# Reading an antibody interface on an invasin domain, substitution by substitution

The target was an invasin domain 3-containing protein from Escherichia albertii, possibly just one domain of the full protein. The site combined strands and loops near both ends of its sequence.

Target sequence: MSLNSAITLDRTEYAAGELITVTVTLRDAQGNAVPDGAALLSGSSVTVEGADGPSGSWTGTDGTYTATWRAKTAGDDYHATLKL

The binder was an antibody Fv, with this starting design: VH: EVQLVESGGGLVQPGGSLRLSCAASGFTFSGYKMSWVRQAPGKGPEWVANISIVGGTTHYVDSVKGRFTISRDNAKNSLYLQMNSLRAEDTAVYYCARNSETGIPFDYWGQGTLVTVSS VL: DIQMTQSPSSLSASVGDRVTVTCRASEFIDNRLNWYQQKPGKAPKVLIYAAILLQSGVPSRFSGSGSGTDFTLTISSLQPEDFATYYCQQNQNRRYTFGQGTKLEIK

Predicted structure:
Amino acid sequence: MSLNSAITLDRTEYAAGELITVTVTLRDAQGNAVPDGAALLSGSSVTVEGADGPSGSWTGTDGTYTATWRAKTAGDDYHATLKL
Amino acid sequence: EVQLVESGGGLVQPGGSLRLSCAASGFTFSGYKMSWVRQAPGKGPEWVANISIVGGTTHYVDSVKGRFTISRDNAKNSLYLQMNSLRAEDTAVYYCARNSETGIPFDYWGQGTLVTVSS
Amino acid sequence: DIQMTQSPSSLSASVGDRVTVTCRASEFIDNRLNWYQQKPGKAPKVLIYAAILLQSGVPSRFSGSGSGTDFTLTISSLQPEDFATYYCQQNQNRRYTFGQGTKLEIK
């Protein structure tokens, strides 16, 4: 399956121990939302360097899915990486 | 309506100083990381500096380190750039820009203030 | 530093044309890429963020695609108000480097 995806965070900086909400937007090659995309996402398919997580399951519908991490240290340079 | 209004630009000789201000309105200023971005005539934009929400952490492009100081006053909804030891290559329009909560480093920009450094 | 190279440097097109602009990063930036429009005498305005997401208030004729190092901005049907210079910009690191721009002129 060929996917167009985006990954974003809910803030530009975090305190140590603060929750990081990660949002993944999944689209197919035609730009349509991928329904049921939570099944495509796993705990090992998204990483946030410097944070622990995910703290639970991916939730969402219609191409937009979220999960949470916890920042280990204060920082303004957190980056989430999606690998499918 | 988000508004960012820069002031303080002008003509200055090399080695001189200038202080830029940015007045913010239409959003909770104290909740956003802020940047200065400049654009020399005929060139693309160049990020200059940013400052954390509470003002404790700053970052600068290498060419201005030691000469420029970014600061903010959250009570006055204002962002500042103190520019010292100005050089001809600092000539640009200087924009105040806001980081978004979705990770866009410059989601709103002011209209800019022109700084010209020449003898 | 991450260099952002845009192609073409300029182009001319007619109202109604489909237009594409490309941007290449010198290293892997995942999808941390934004597109901006700048009209003469105005500040840049963000169109697309995270490579593919349309900013609120931006017409749906604008779209973005790509990931990794190669990215495309598409205008599906060019309008007179789309005459502008377009910039890509990476936010993989705190350097936030911009491309040199693509100037779009209306024939």

Numbering runs sequentially along each chain, and residues without a VH or VL label belong to the target. All structures and outcomes here were computed by comparing predicted interfaces, and none was measured.

At the outset, VH K33 and VL R94 formed salt bridges with D76, VH I53 lay against E13, and VL R32 met H79. VL I52 and VL L53 covered the strand surface around A6. This design served as the current lead until a variant outranked it.

## 1. VH S52P and VL Y49L

VH S52, in CDR-H2, grazed E13, while the framework residue VL Y49 grazed T8. The pair of substitutions ranked lower and was dropped. The model could not place the variant reliably. Proline may have strained the loop, or leucine may have been a poor substitute for the aromatic ring.

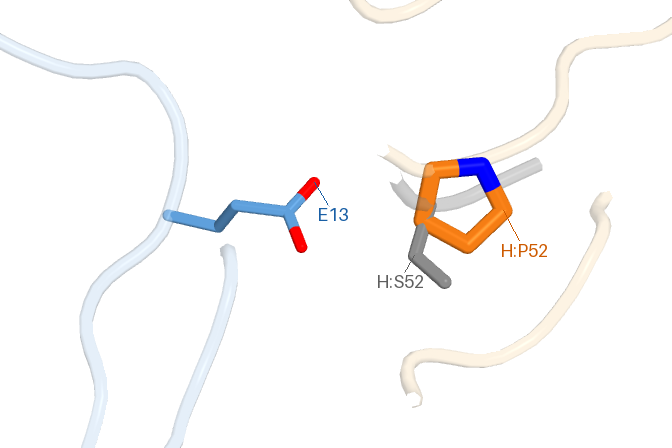
VH S52P near E13, with the old side chain in gray, the new one in orange and target residues in blue. Each close-up shows one of several predicted models, with close polar atoms joined by dashes; the description keeps to bonds found in a majority of the models.

## 2. VH G103L and VL L53I

VH G103, in CDR-H3, had no consistent contact, whereas VL L53, in CDR-L2, rested on A6 and T25. The calculation strongly disfavored this variant, and its position on the target was uncertain. Replacing glycine can crowd a loop, and isoleucine branches closer to the backbone than leucine does, so either could have spoiled the fit.

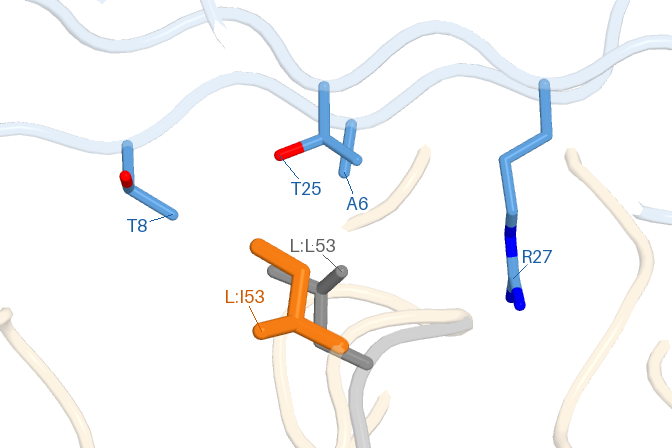
VL L53I with A6, T8, T25 and R27.

## 3. VL R32E and VL N91T

VL R32, in CDR-L1, lay against H79 and hydrogen-bonded to it. VL N91, in CDR-L3, made no lasting contact. Predicted binding improved, and the variant became the current lead.

VL E32 kept both interactions with H79, and VL T91 just reached the same residue. A carboxylate can accept a hydrogen bond from histidine and may have suited it better than arginine did, although the two substitutions were not tested separately.

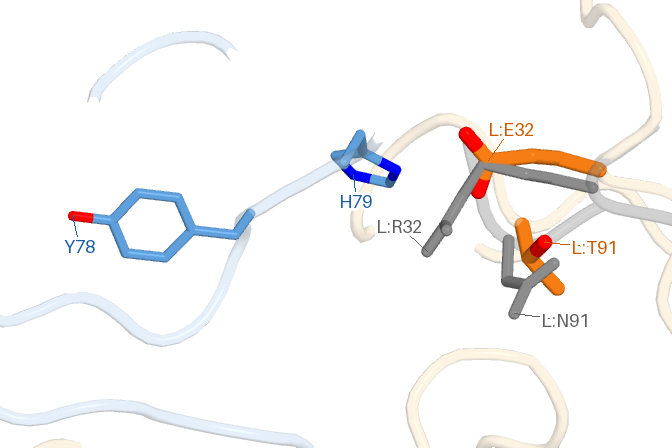
VL R32E and VL N91T beside Y78 and H79.

## 4. VH N99D and VL I52Y

VH N99 brushed T12. VL I52 nestled against N4, S5, A6 and R27, with a backbone hydrogen bond to R27. The substitutions were predicted to destabilize the complex severely, and no dependable arrangement emerged. Tyrosine may have been too large for that niche, and the added aspartate may have been unwelcome near D10 and E13.

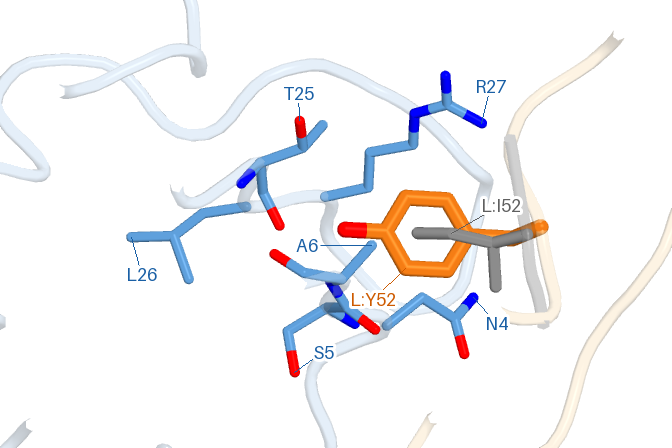
VL I52Y laid onto the earlier design's pose, with N4, S5, A6, T25, L26 and R27.

## 5. VL I52T

Here the isoleucine contacting N4, S5, A6 and R27 was replaced on its own. The variant ranked far lower and could not be docked with confidence. Threonine keeps isoleucine's branching but is shorter and polar, which suggested that this spot needed a well-fitted hydrophobic side chain.

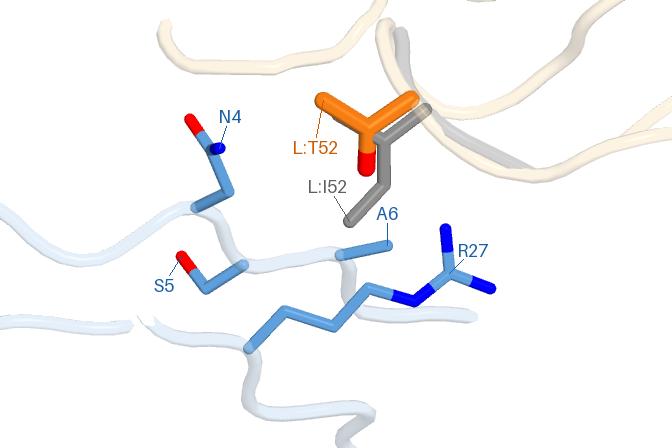
VL I52T laid onto the earlier design's pose, with N4, S5, A6 and R27.

## 6. VL Y49P and VL R94V

In the current lead, VL Y49 leaned on T8 and VL R94 formed a salt bridge with D76. The change was computed to be highly unfavorable, leaving the binding mode unresolved. Valine cannot pair with an aspartate, and proline could have distorted the framework just before CDR-L2. Either might account for the result.

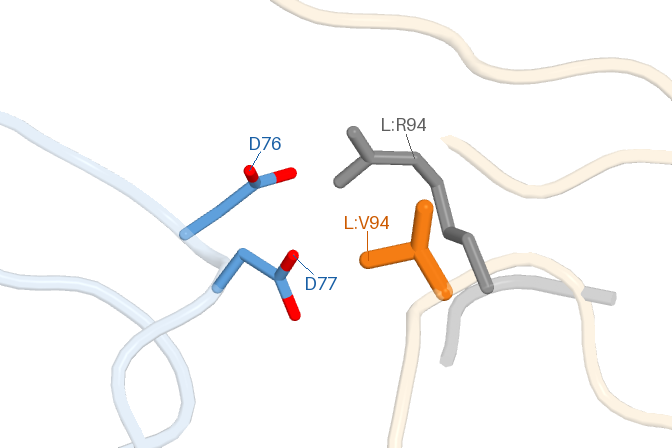
VL R94V near D76 and D77.

## 7. VL L53Q

VL L53 covered A6 and T25. With glutamine in its place, predicted binding was greatly reduced and the model settled on no trustworthy placement. The methyl groups of those target residues offer a small nonpolar patch, which leucine probably matched better than a polar amide did.

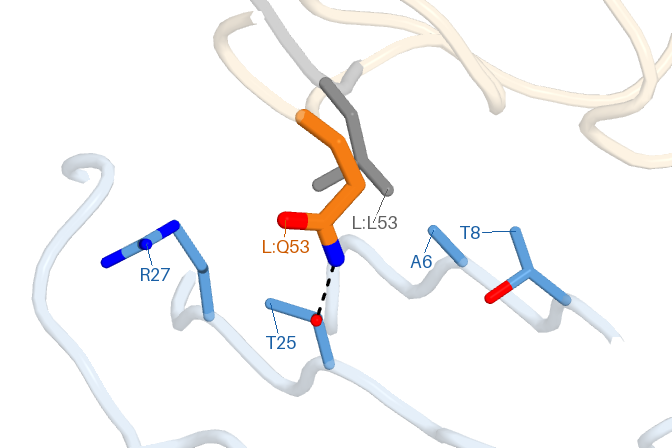
VL L53Q with A6, T8, T25 and R27.

## 8. VH T102L and VL Y49T

VH T102, in CDR-H3, only skimmed L9, while VL Y49 sat against T8. This combination was heavily disfavored, and its modelled position was unreliable. Every variant lacking VL Y49 had now ranked lower, hinting that the ring mattered, but each had carried another substitution too.

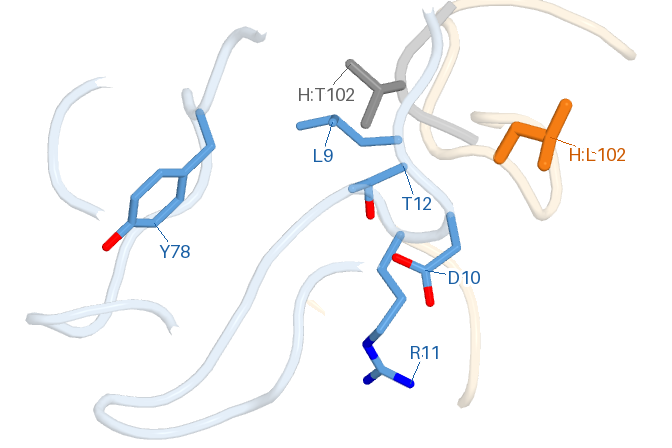
VH T102L laid onto the earlier design's pose, with L9, D10, R11, T12 and Y78.

## 9. VL N31T

VL N31, in CDR-L1, touched A6 and hydrogen-bonded to the backbone of I7. Threonine was predicted to stabilize the complex, and this variant took over as the current lead.

VL T31 made only light contact with S5, A6 and I7, while VL R94 picked up packing against D77. With the local contacts looking weaker, the structure did not readily explain the gain.

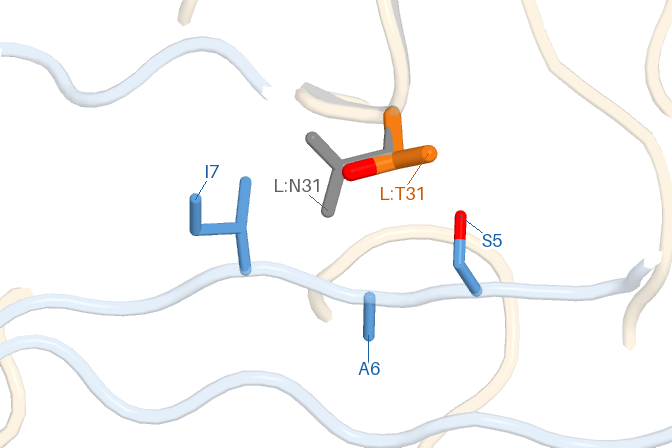
VL N31T beside S5, A6 and I7.

## 10. VH T102I and VL D30G

VH T102 lightly touched L9 and D10, and VL D30 hydrogen-bonded to the backbone of L82. The calculation favored the pair, so both were carried into the current lead.

VH I102 now rested against T8 and D10. VL G30 had no stable contact, but nearby VL F28 gained packing on K83, and VL T31 bonded to the I7 backbone. Isoleucine plausibly supplied more nonpolar surface, while glycine may have let CDR-L1 settle closer. Their shares of the gain could not be separated.

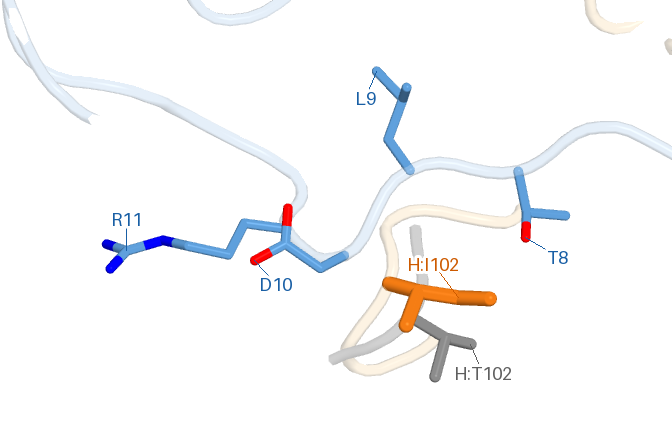
VH T102I with T8, L9, D10 and R11.

## 11. VL G30E and VL Q92Y

VL G30 made no regular contact, and VL Q92 used its backbone to hydrogen-bond to H79. The variant ranked much lower.

VL E30 reached I7 and T81 and bonded to the L82 backbone, and VL Y92 kept the bond to H79. However, VL F28 left K83, VH I102 left D10, and VL R94 lost the salt bridge it had formed with D77. The new contacts apparently came at the expense of the wider fit.

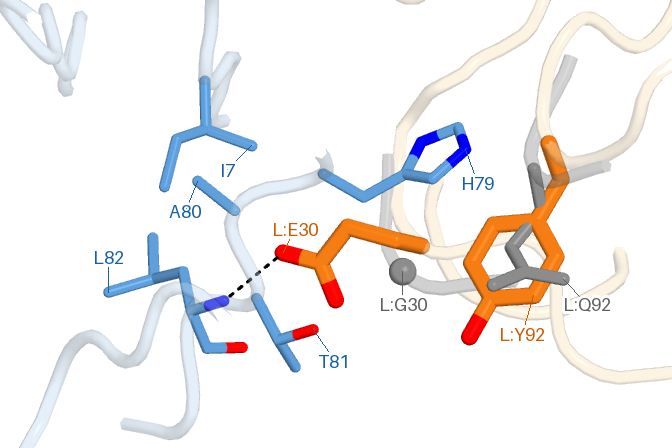
VL G30E and VL Q92Y with I7, H79, A80, T81 and L82.

## 12. VH I53L and VL Q92Y

VH I53, in CDR-H2, lay across T12 and E13 with a backbone hydrogen bond to E13, and VL Q92 had its backbone bond to H79. Predicted binding was sharply reduced.

Both bonds survived, but VH L53 no longer packed against T12. The VH I102 contact with D10 and the VL F28 contact with K83 also disappeared, suggesting a small shift of the whole Fv.

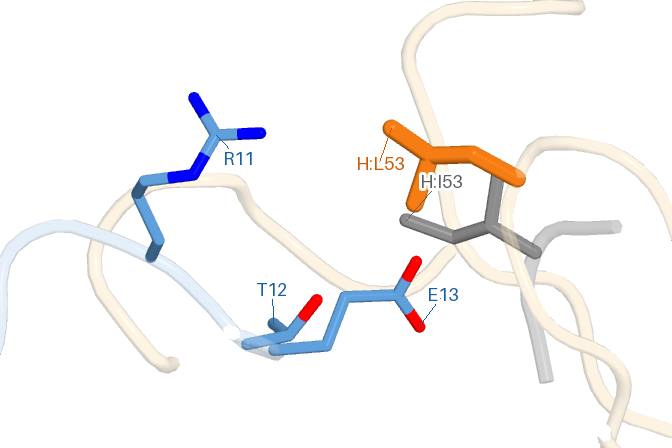
VH I53L beside R11, T12 and E13.

## 13. VL G30E

This time only VL G30, which had no persistent target contact, was changed. Glutamate was computed to be very unfavorable.

VL E30 touched T81, but VL F28 lost K83 and VL T31 lost its bond to I7. Glycine's value therefore seemed indirect: its small size or backbone freedom probably let its neighbors reach the target.

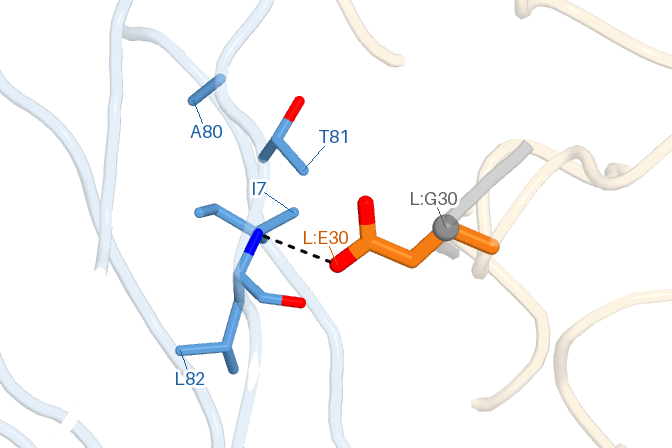
VL G30E with I7, A80, T81 and L82.

## 14. VL G30E and VL N93S

VL G30 stood clear of the target, and VL N93 made glancing contact with H79. Together the substitutions were predicted to destabilize the complex substantially.

VL S93 lost touch with the target, and VL E30 again met T81 while VL F28 and VL T31 suffered the same losses as before. A new bond between the backbones of VH E101 and R11 did not compensate. The glutamate was the likely cause.

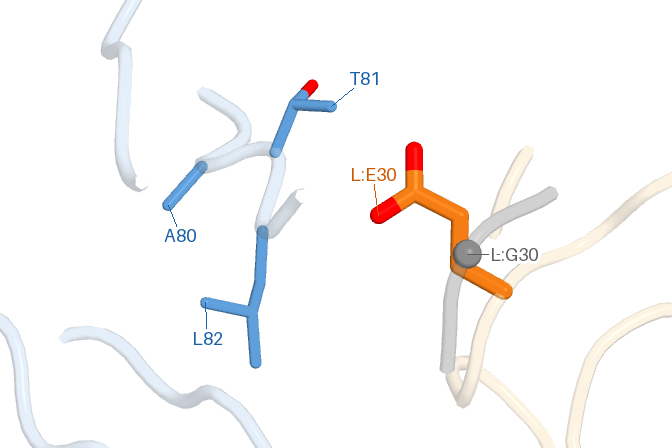
VL G30E near A80, T81 and L82.

## 15. VH I53L and VL Q92D

VH I53 contacted T12 and E13, and the VL Q92 backbone bonded to H79. The calculation disfavored this variant by a wide margin.

The backbone bonds persisted and VH E101 gained one to R11, but packing was lost at T12, D10 and K83, and between VL E32 and H79. The resemblance to variant 12 cast suspicion on the leucine, though both variants also removed VL Q92.

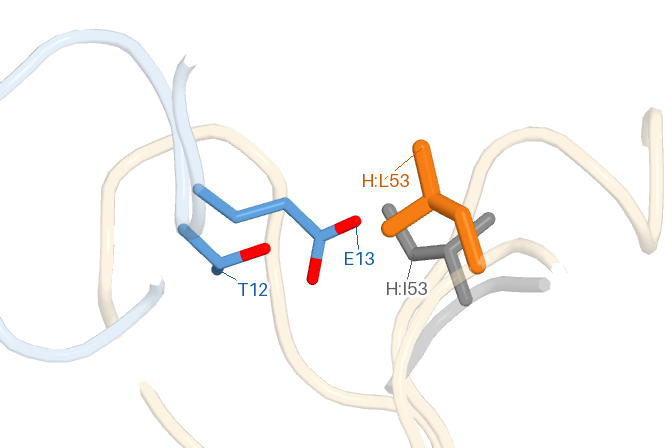
VH I53L with T12 and E13.

## 16. VH T57S

VH T57, in CDR-H2, sat at the fringe of D76. Predicted binding was essentially unchanged, and the current lead was kept. VH S57 made similarly faint contact, suggesting that the methyl group added little. VH H59 lost its hydrogen bond to D76 at no evident cost.

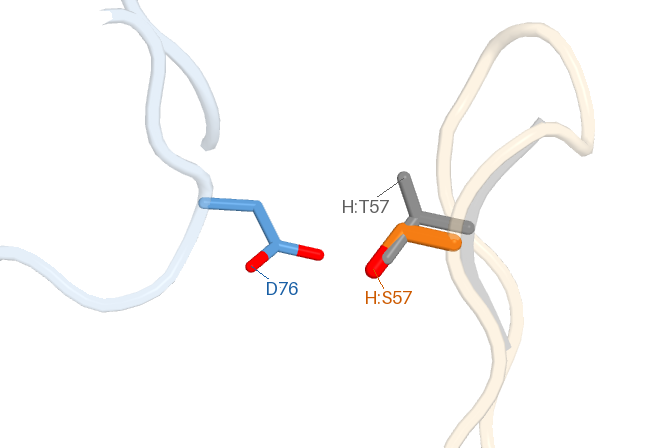
VH T57S near D76.

## The final design

The best design was variant 10, which carried VH T102I with VL D30G, VL N31T, VL R32E and VL N91T. It ranked far higher than the start, and its interface was predicted with confidence.

Final sequence: VH: EVQLVESGGGLVQPGGSLRLSCAASGFTFSGYKMSWVRQAPGKGPEWVANISIVGGTTHYVDSVKGRFTISRDNAKNSLYLQMNSLRAEDTAVYYCARNSEIGIPFDYWGQGTLVTVSS VL: DIQMTQSPSSLSASVGDRVTVTCRASEFIGTELNWYQQKPGKAPKVLIYAAILLQSGVPSRFSGSGSGTDFTLTISSLQPEDFATYYCQQTQNRRYTFGQGTKLEIK

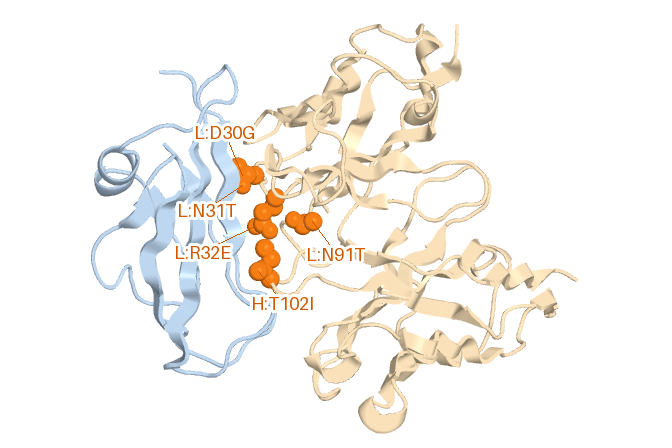
The whole final complex, with the target in pale blue, the binder in pale orange and side chains that differ from the start as orange spheres.

## What the predictions favor against this target

Single substitutions gave the clearest guidance. The predictions favored hydrophobic VL I52 and VL L53 on the surface around A6, T25 and R27, and strongly disfavored the polar replacements tried. In CDR-L1, they preferred VL T31 to asparagine beside A6 and I7, and VL G30 to glutamate, probably because glycine let VL F28 lie against T81 and K83.

The remaining preferences rested on paired substitutions or modelled contacts. Branched, nonpolar VH I102 and VH I53 covered the stretch from T8 to E13. H79 was met by acidic VL E32 and the backbone of VL Q92, while the acidic loop was matched by positive charges, VH K33 at D76 and VL R94 at D77.

On these predictions, a designer should avoid polar side chains at VL I52 and VL L53, be cautious about replacing VL Y49 or VL Q92, and distrust any new contact that pulls neighboring residues off the target.